User: The target is the endolytic peptidoglycan transglycosylase RlpA from Chromatiaceae.

Target sequence: MNKTLIFASLGVFLLVSGPNAEARVKPGHAQKGIASYYHDSLHGRKTASGAIYNKNIPSAAHKSLPLGSKVRVTDTRTGKSIVVKVNDRGPFVKGRIIDLSRSAARELGMIKKGLARVEVEVLSVPKASGS

Starting minibinder sequence: EEIDFDNIDLEAMDLKELREVMEQLVKAYKEGDSDAILLLYHLADVFYKRGFFEEQDELQKILEEIEKEFEAQ

A model of the two together, with the target as the first chain:
Amino acid sequence: MNKTLIFASLGVFLLVSGPNAEARVKPGHAQKGIASYYHDSLHGRKTASGAIYNKNIPSAAHKSLPLGSKVRVTDTRTGKSIVVKVNDRGPFVKGRIIDLSRSAARELGMIKKGLARVEVEVLSVPKASGS
Amino acid sequence: EEIDFDNIDLEAMDLKELREVMEQLVKAYKEGDSDAILLLYHLADVFYKRGFFEEQDELQKILEEIEKEFEAQ
């Protein structure tokens, strides 16, 4: 009943919320979590965008960002950053927020450990009619 | 039989095979094969996508322990 109009004579402010608050991802939005990267056995597999995963091309998977979004991924321990484009979906497991191509992971310096603590900042998101 | 992690296709496996792979990957990780973490993360996504939520929850607890160890370094 927390959506009903109430006349002012009751002294209660009516708070009519709009649609459920879906997080709208905007440039500048940041998310902290664990990054990993694709195992080499995935080289050549189709991504959610339809593009073929190529371990030698910088790319990323994100659960919900529009395909084509650009993000800055910063290793919070080293301060190293890279910029990658999201072309795939996932990861779907709590805590892990982004999977990188092998080349992107190498640039970030995380190959040996297989994972990194990162901050992911949205730089741009595509729209159906443009940027 | 022995599983070749270099040529593995987790998305093609049935649940019995995936459980065996999970056990072998956890063992490999504990024995120092750091590549195993990449496949464990992929396996978690496979469990999620195919609706094997009990196995996903089990693996999630294991991954949380690994992540705690990583963060403690």

Expert: All structures and outcomes here are computed, and none has been confirmed by experiment.

User: If we make I37→F and E71→R in the binder, do we lose predicted affinity?

Expert: Yes, predicted affinity falls sharply. In the starting design, I37 rests against target G114 and E71 forms a salt bridge with target R117, whereas the variant cannot be placed reliably. Phenylalanine may be too bulky and arginine may repel R117, but their effects can't be separated.

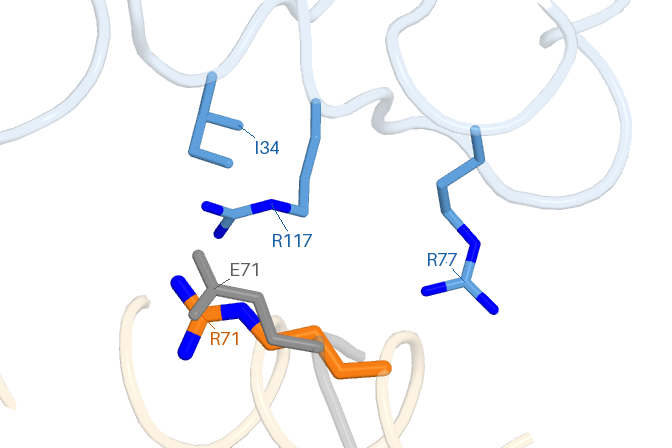
E71→R near target I34, R77 and R117, with the old side chain gray, the new one orange and target residues blue. Throughout, dashed lines are the polar contacts of just the one model drawn; only those that persist from model to model count as bonds in the text.

User: Would you expect L39→K to destabilise the complex?

Expert: Yes, it is likely much less stable. L39, in the binder's second helix, lies against target H39, and with lysine no dependable binding geometry emerges. That histidine may need a nonpolar partner.

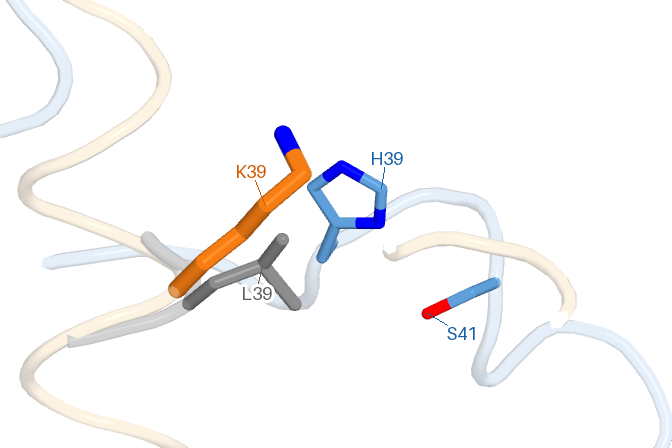
L39→K near target H39 and S41, with the variant overlaid on the earlier design's pose.

User: Does D6→K hurt binding?

Expert: No, it is predicted to help, and this variant becomes the current lead. Both side chains at this loop position only graze target H39 and S41, so direct contacts don't explain the gain.

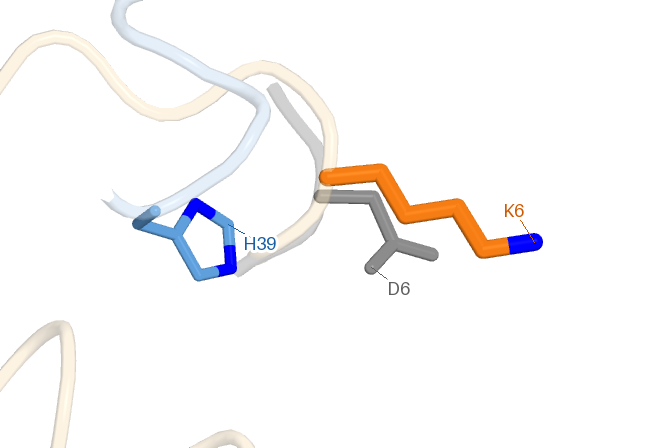
D6→K beside target H39.

User: Does the S34→G variant bind less well than the current lead?

Expert: No, it is modelled to bind about as well, and the lead keeps serine. S34, in the second helix, hydrogen-bonds to the backbone of target K112, while glycine makes no lasting contact. That bond seems dispensable in this design.

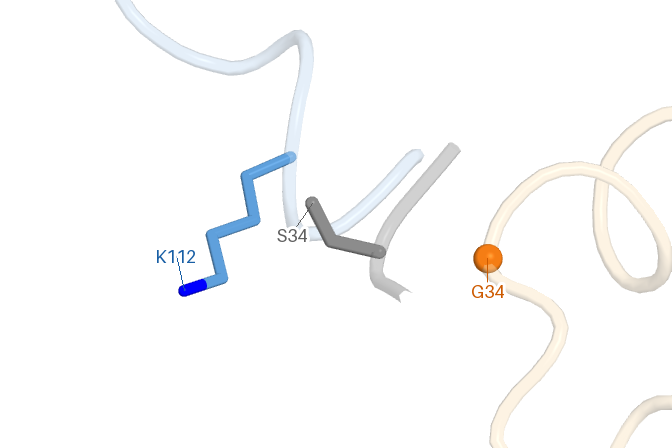
S34→G beside target K112.

User: If we make H42→R, does affinity drop?

Expert: Yes, computed affinity falls. Both residues lean on target L42 from the second helix, but arginine puts a positive charge near target R45, and repulsion is a plausible cause. A salt bridge between binder E71 and target R77 also disappears.

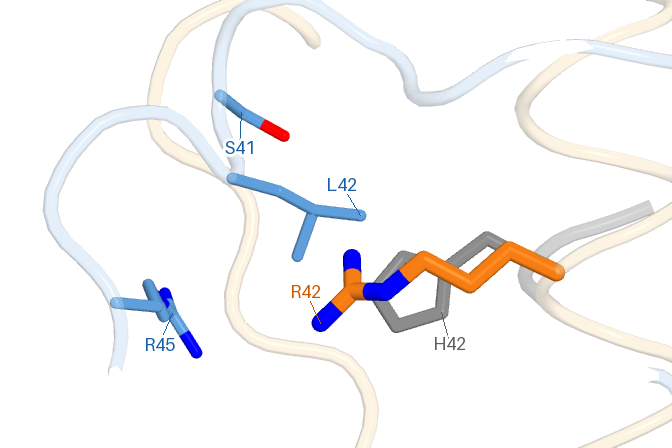
H42→R among target S41, L42 and R45.

User: Would you expect I37→T to weaken the complex?

Expert: Yes, it is likely destabilised. The smaller, polar threonine gives up isoleucine's contact with target G114. Binder Y41 also leaves target S36, and binder F70 and E71 lose backbone hydrogen bonds to target R77. Isoleucine's nonpolar bulk may help seat the wider interface.

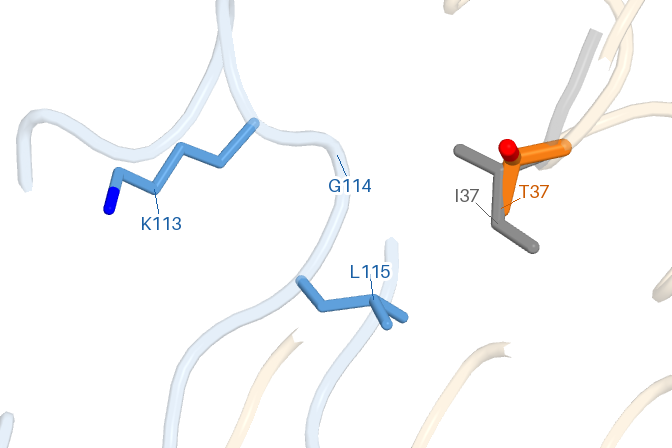
I37→T near target K113, G114 and L115.

User: Do H42→R and F70→Y together hurt binding?

Expert: Yes, the predicted loss is large. In the lead, H42 meets target L42, while F70 in the third helix nestles among target I34, R77, K113, L115 and A116. The variant's placement is too uncertain to read contacts from. H42→R is already unfavorable alone, but that doesn't explain the deeper loss.

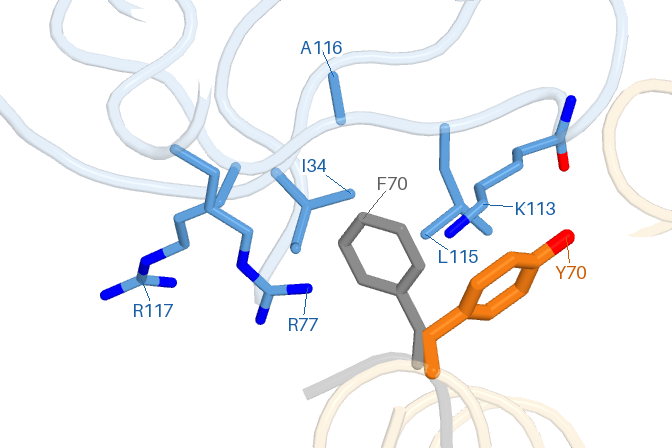
F70→Y near target I34, R77, K113 and L115 to R117, with the variant overlaid on the earlier design's pose.

User: Does the L10→F variant bind less well than the current lead?

Expert: Yes, less well in the prediction. Neither residue at this loop position touches the target consistently, so the contacts offer no explanation. The ring might disturb the binder's own packing.

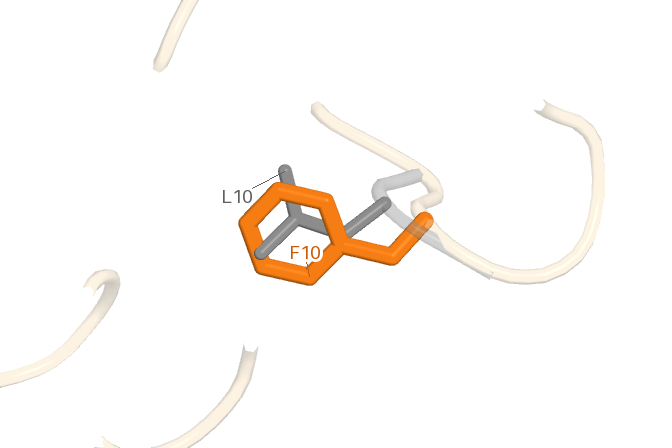
L10→F, with no target residue close enough to draw.

User: If we combine L39→K with F70→Y, do we lose affinity?

Expert: Yes, expected affinity drops steeply. The lead has L39 against target H39 and F70 in the patch around target L115, but the variant finds no trustworthy arrangement. L39→K does the same alone, so this says little about tyrosine.

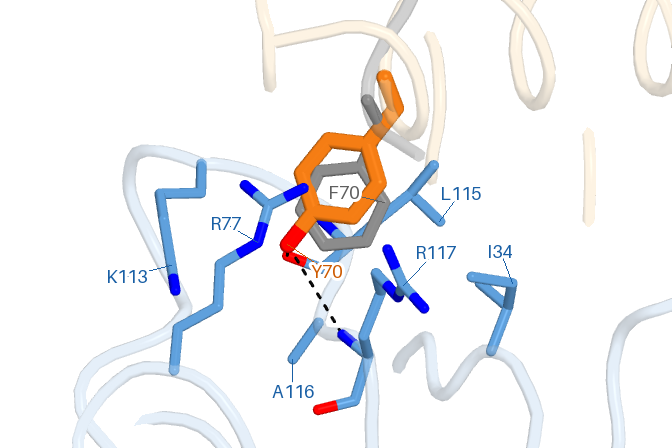
F70→Y with target I34, R77, K113 and L115 to R117.

User: Would you expect L38→V with F70→Y to destabilise the complex?

Expert: No, stability likely stays about the same, and neither is adopted. In the second helix, valine keeps leucine's contacts with target Y37, H39 and G114. Tyrosine retains most of phenylalanine's partners, trading target I34 for a hydrogen bond to the target's R117 backbone. Binder S34 gains contact with target K112 while binder D45 stops packing against target F92, so gains and losses may cancel.

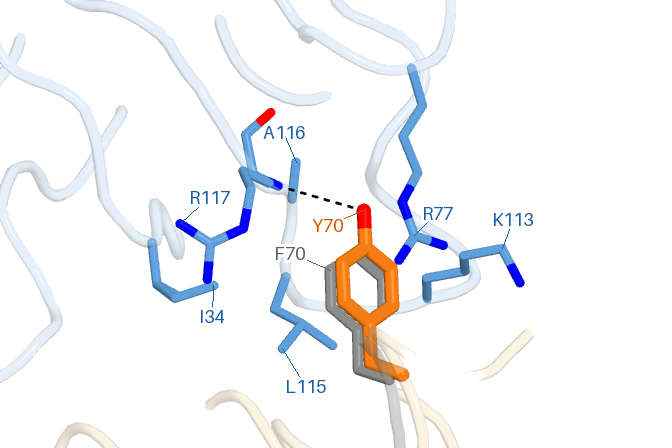
F70→Y amid target I34, R77, K113 and L115 to R117.

User: Do L38→V and K49→L hurt binding?

Expert: No, predicted binding is essentially unchanged, and the lead stays. Valine again preserves leucine's contacts. Further along that helix, L49 lies against target F92 as lysine does and also reaches target F7, suggesting that a hydrocarbon surface matters more here than charge. Binder E71 loses its salt bridge to target R77 without evident cost.

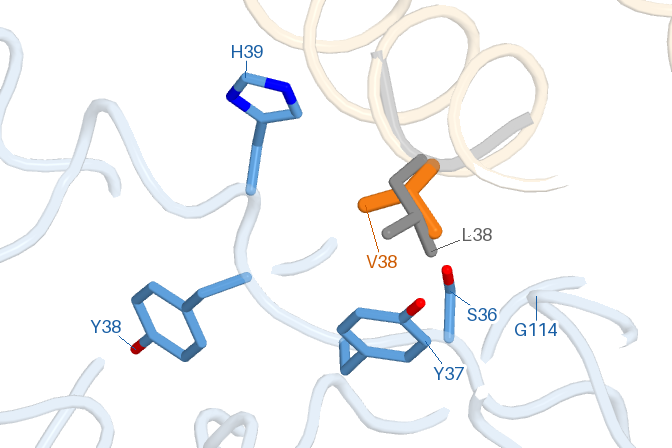
L38→V near target S36 to H39 and G114, with the old binder overlaid on the new pose.

User: Does the variant with A44→S and I66→R bind less well than the current lead?

Expert: Yes, it is predicted to bind far less well, with no credible docked structure. A44 in the second helix sits against target V93, and I66 in the third just brushes target L115. Both substitutions put polar groups near nonpolar residues, and either could be responsible.

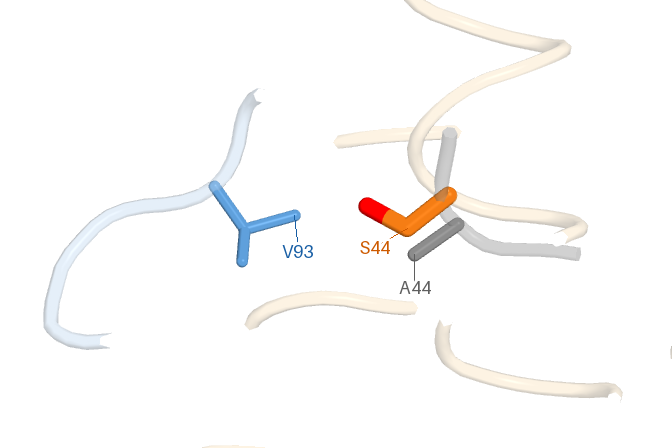
A44→S beside target V93.

User: If we make D45→G and E67→D, do we lose affinity?

Expert: Yes, modelled affinity falls a long way. D45, in the second helix, lies against target F92, hydrogen-bonds to its backbone and pairs with target R96. Glycine does none of this and may loosen the helix. In the third helix, E67 only skims target I34, whereas D67 presses against it and pairs with R96. Binder F70 also loses target R77. Losing D45 is a plausible cause, though it isn't tested alone.

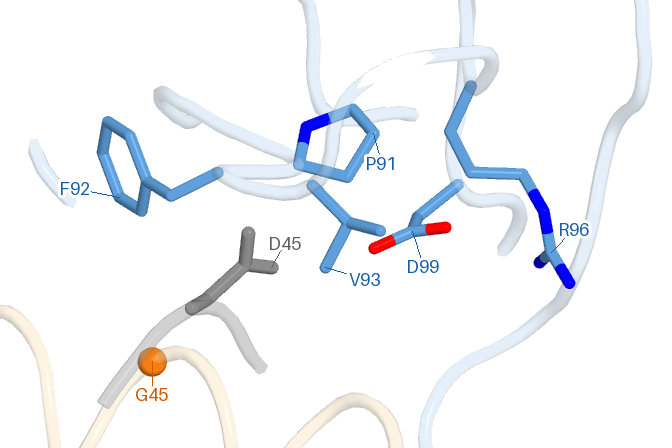
D45→G near target P91, F92, V93, R96 and D99.

User: Would you expect K6→H with Y41→E to destabilise the complex?

Expert: No, it is likely stabilised, and both enter the current lead. H6 makes only glancing contact with target S41. In the second helix, Y41 lies against target S36, R96 and L115, whereas E41 hydrogen-bonds to S36, touches target P91 and forms a salt bridge with R96, despite the nearby negative charge of target D99.

Binder Q56, Q60 and L63 gain contacts with target F92, K94 and V93 respectively, while binder D45 loses its bridge to R96 and binder E71 lets go of target R77. The new contacts point to glutamate, but this pair alone can't assign credit.

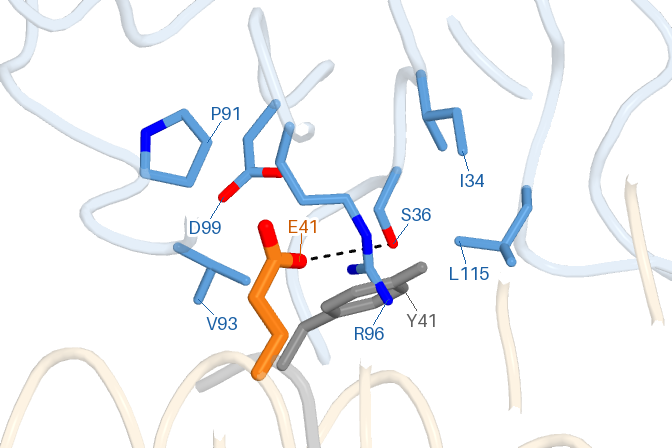
Y41→E among target I34, S36, P91, V93, R96, D99 and L115.

User: Does E41→W hurt binding?

Expert: Yes, it is predicted to hurt badly. Tryptophan spreads across target I34, A35, S36, P91, R96 and L115, but forfeits the S36 hydrogen bond and R96 salt bridge. Binder I37, D45 and Q60 also lose contacts with target L115, P91 and K94 respectively. Polar pairing appears to be worth more here than surface coverage.

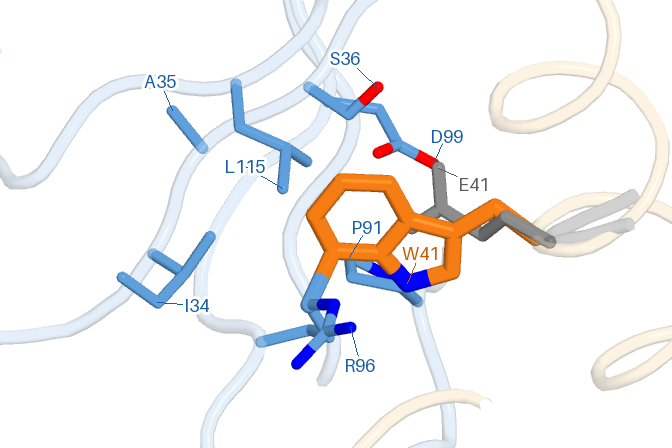
E41→W among target I34 to S36, P91, R96, D99 and L115.

User: In this background, does the S34→G variant bind less well than the current lead?

Expert: Yes, far less well by the prediction, although the same substitution is neutral in the earlier lead. Serine's faint contact with target K112 goes, binder D45 leaves target P91, and binder F70 gains target R117. These small shifts don't account for so large a loss, but tolerance for glycine seems to depend on the rest of the binder.

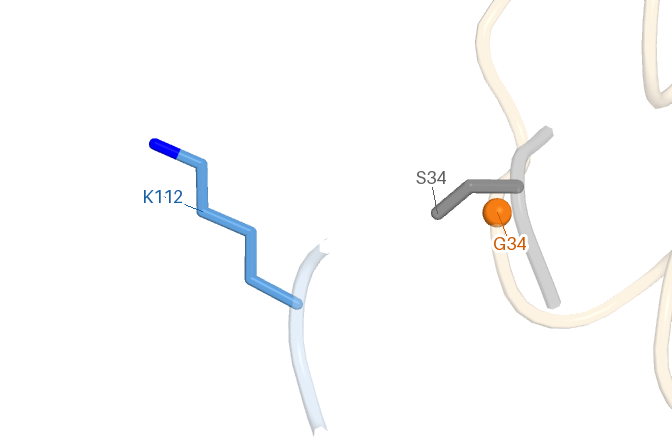
S34→G next to target K112.

User: If we pair S34→G with L38→V, do we lose affinity?

Expert: Yes, predicted affinity is much lower. Glycine only skims target K112 to G114, and valine keeps leucine's hold on target Y37 and H39. Elsewhere, binder E41 shifts from target P91 toward V93 and R96, and binder D45 loses both P91 and its hydrogen bond to target F92. Since S34→G alone costs heavily in this lead, valine need not be the cause.

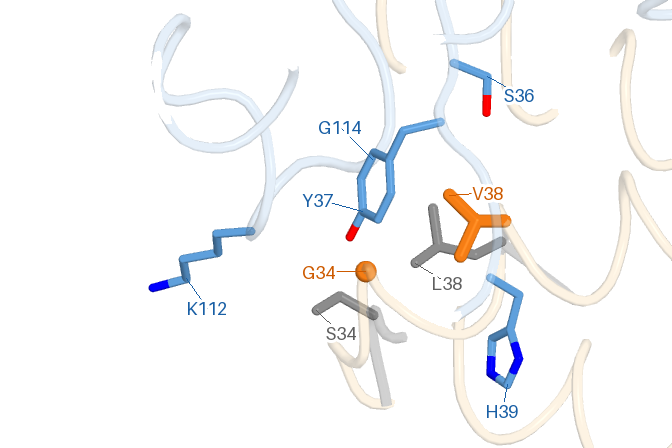
L38→V and S34→G near target S36, Y37, H39, K112 and G114.

User: Would you expect F70→Y alone to destabilise the complex?

Expert: No, stability is likely about the same, so phenylalanine stays. F70 now rests on target L115 and A116. Tyrosine keeps both, reaches target I34 and K113, and hydrogen-bonds to target R77 and the R117 backbone, while binder E71 regains its bridge to R77. The extra bonds may merely replace bonds to water.

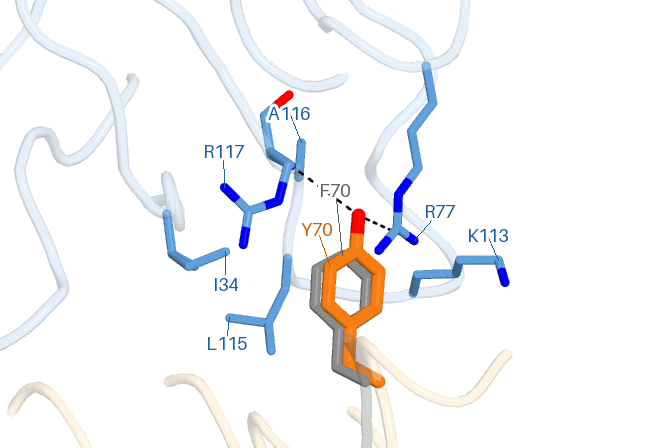
F70→Y alongside target I34, R77, K113 and L115 to R117.

User: Does E41→Y hurt binding?

Expert: Yes, it hurts predicted binding. Tyrosine lies against target S36, R96 and L115 without glutamate's hydrogen bond or salt bridge. Binder I37 loses target L115, and binder Q56 loses its bond to target F92. Because H6 stays in place, this isolates position 41 and supports glutamate's part in the earlier gain.

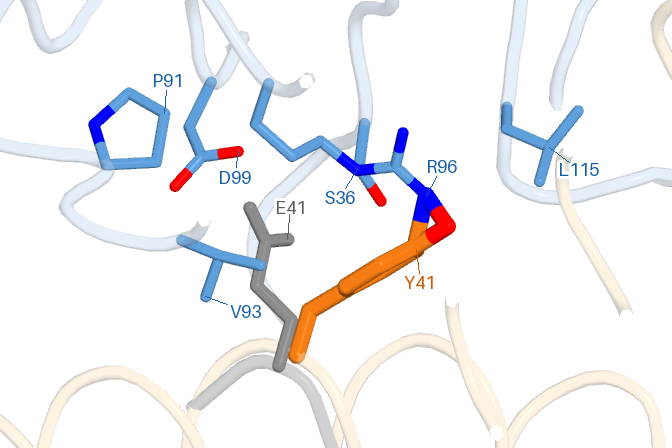
E41→Y among target S36, P91, V93, R96, D99 and L115.

User: Which design is best overall, and what does this target want from a binder?

Expert: The current lead, carrying D6→H and Y41→E relative to the start, is predicted to bind best, and its modelled interface is confident.

Final sequence: EEIDFHNIDLEAMDLKELREVMEQLVKAYKEGDSDAILLLEHLADVFYKRGFFEEQDELQKILEEIEKEFEAQ

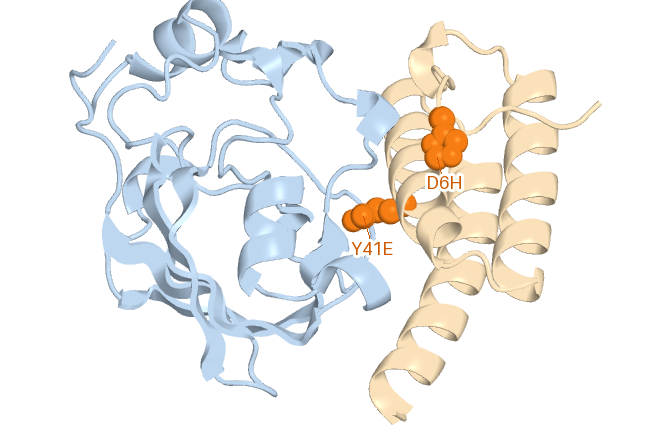
The final complex, with the target pale blue, the binder pale orange and side chains that differ from the start as orange spheres.

The predictions favor acidic and polar groups facing target S36, R96 and the P91 to K94 loop. The clearest case is binder E41, which outperforms both aromatics tried. Binder D45, Q56 and Q60 hydrogen-bond to that loop's backbone, and binder E67 also pairs with R96.

Around these, they favor nonpolar contacts: binder I37 against target L115, binder L38 and L39 around target Y37 and H39, and an aromatic at binder 70 over target L115 and A116. Binder Y48 and K49 cover target F92. Tyrosine at 70 is tolerated without gain, as are valine at 38 and leucine at 49 in the earlier lead.

Near target R45, which pairs with binder D9 and E11, they favor histidine over arginine at binder 42. Lysine beats aspartate at binder 6 and histidine serves in the final design, though contacts don't show why. In the binder, the predictions argue against lysine at 39, threonine at 37, phenylalanine at 10, aromatics at 41 and, in the final background, glycine at 34.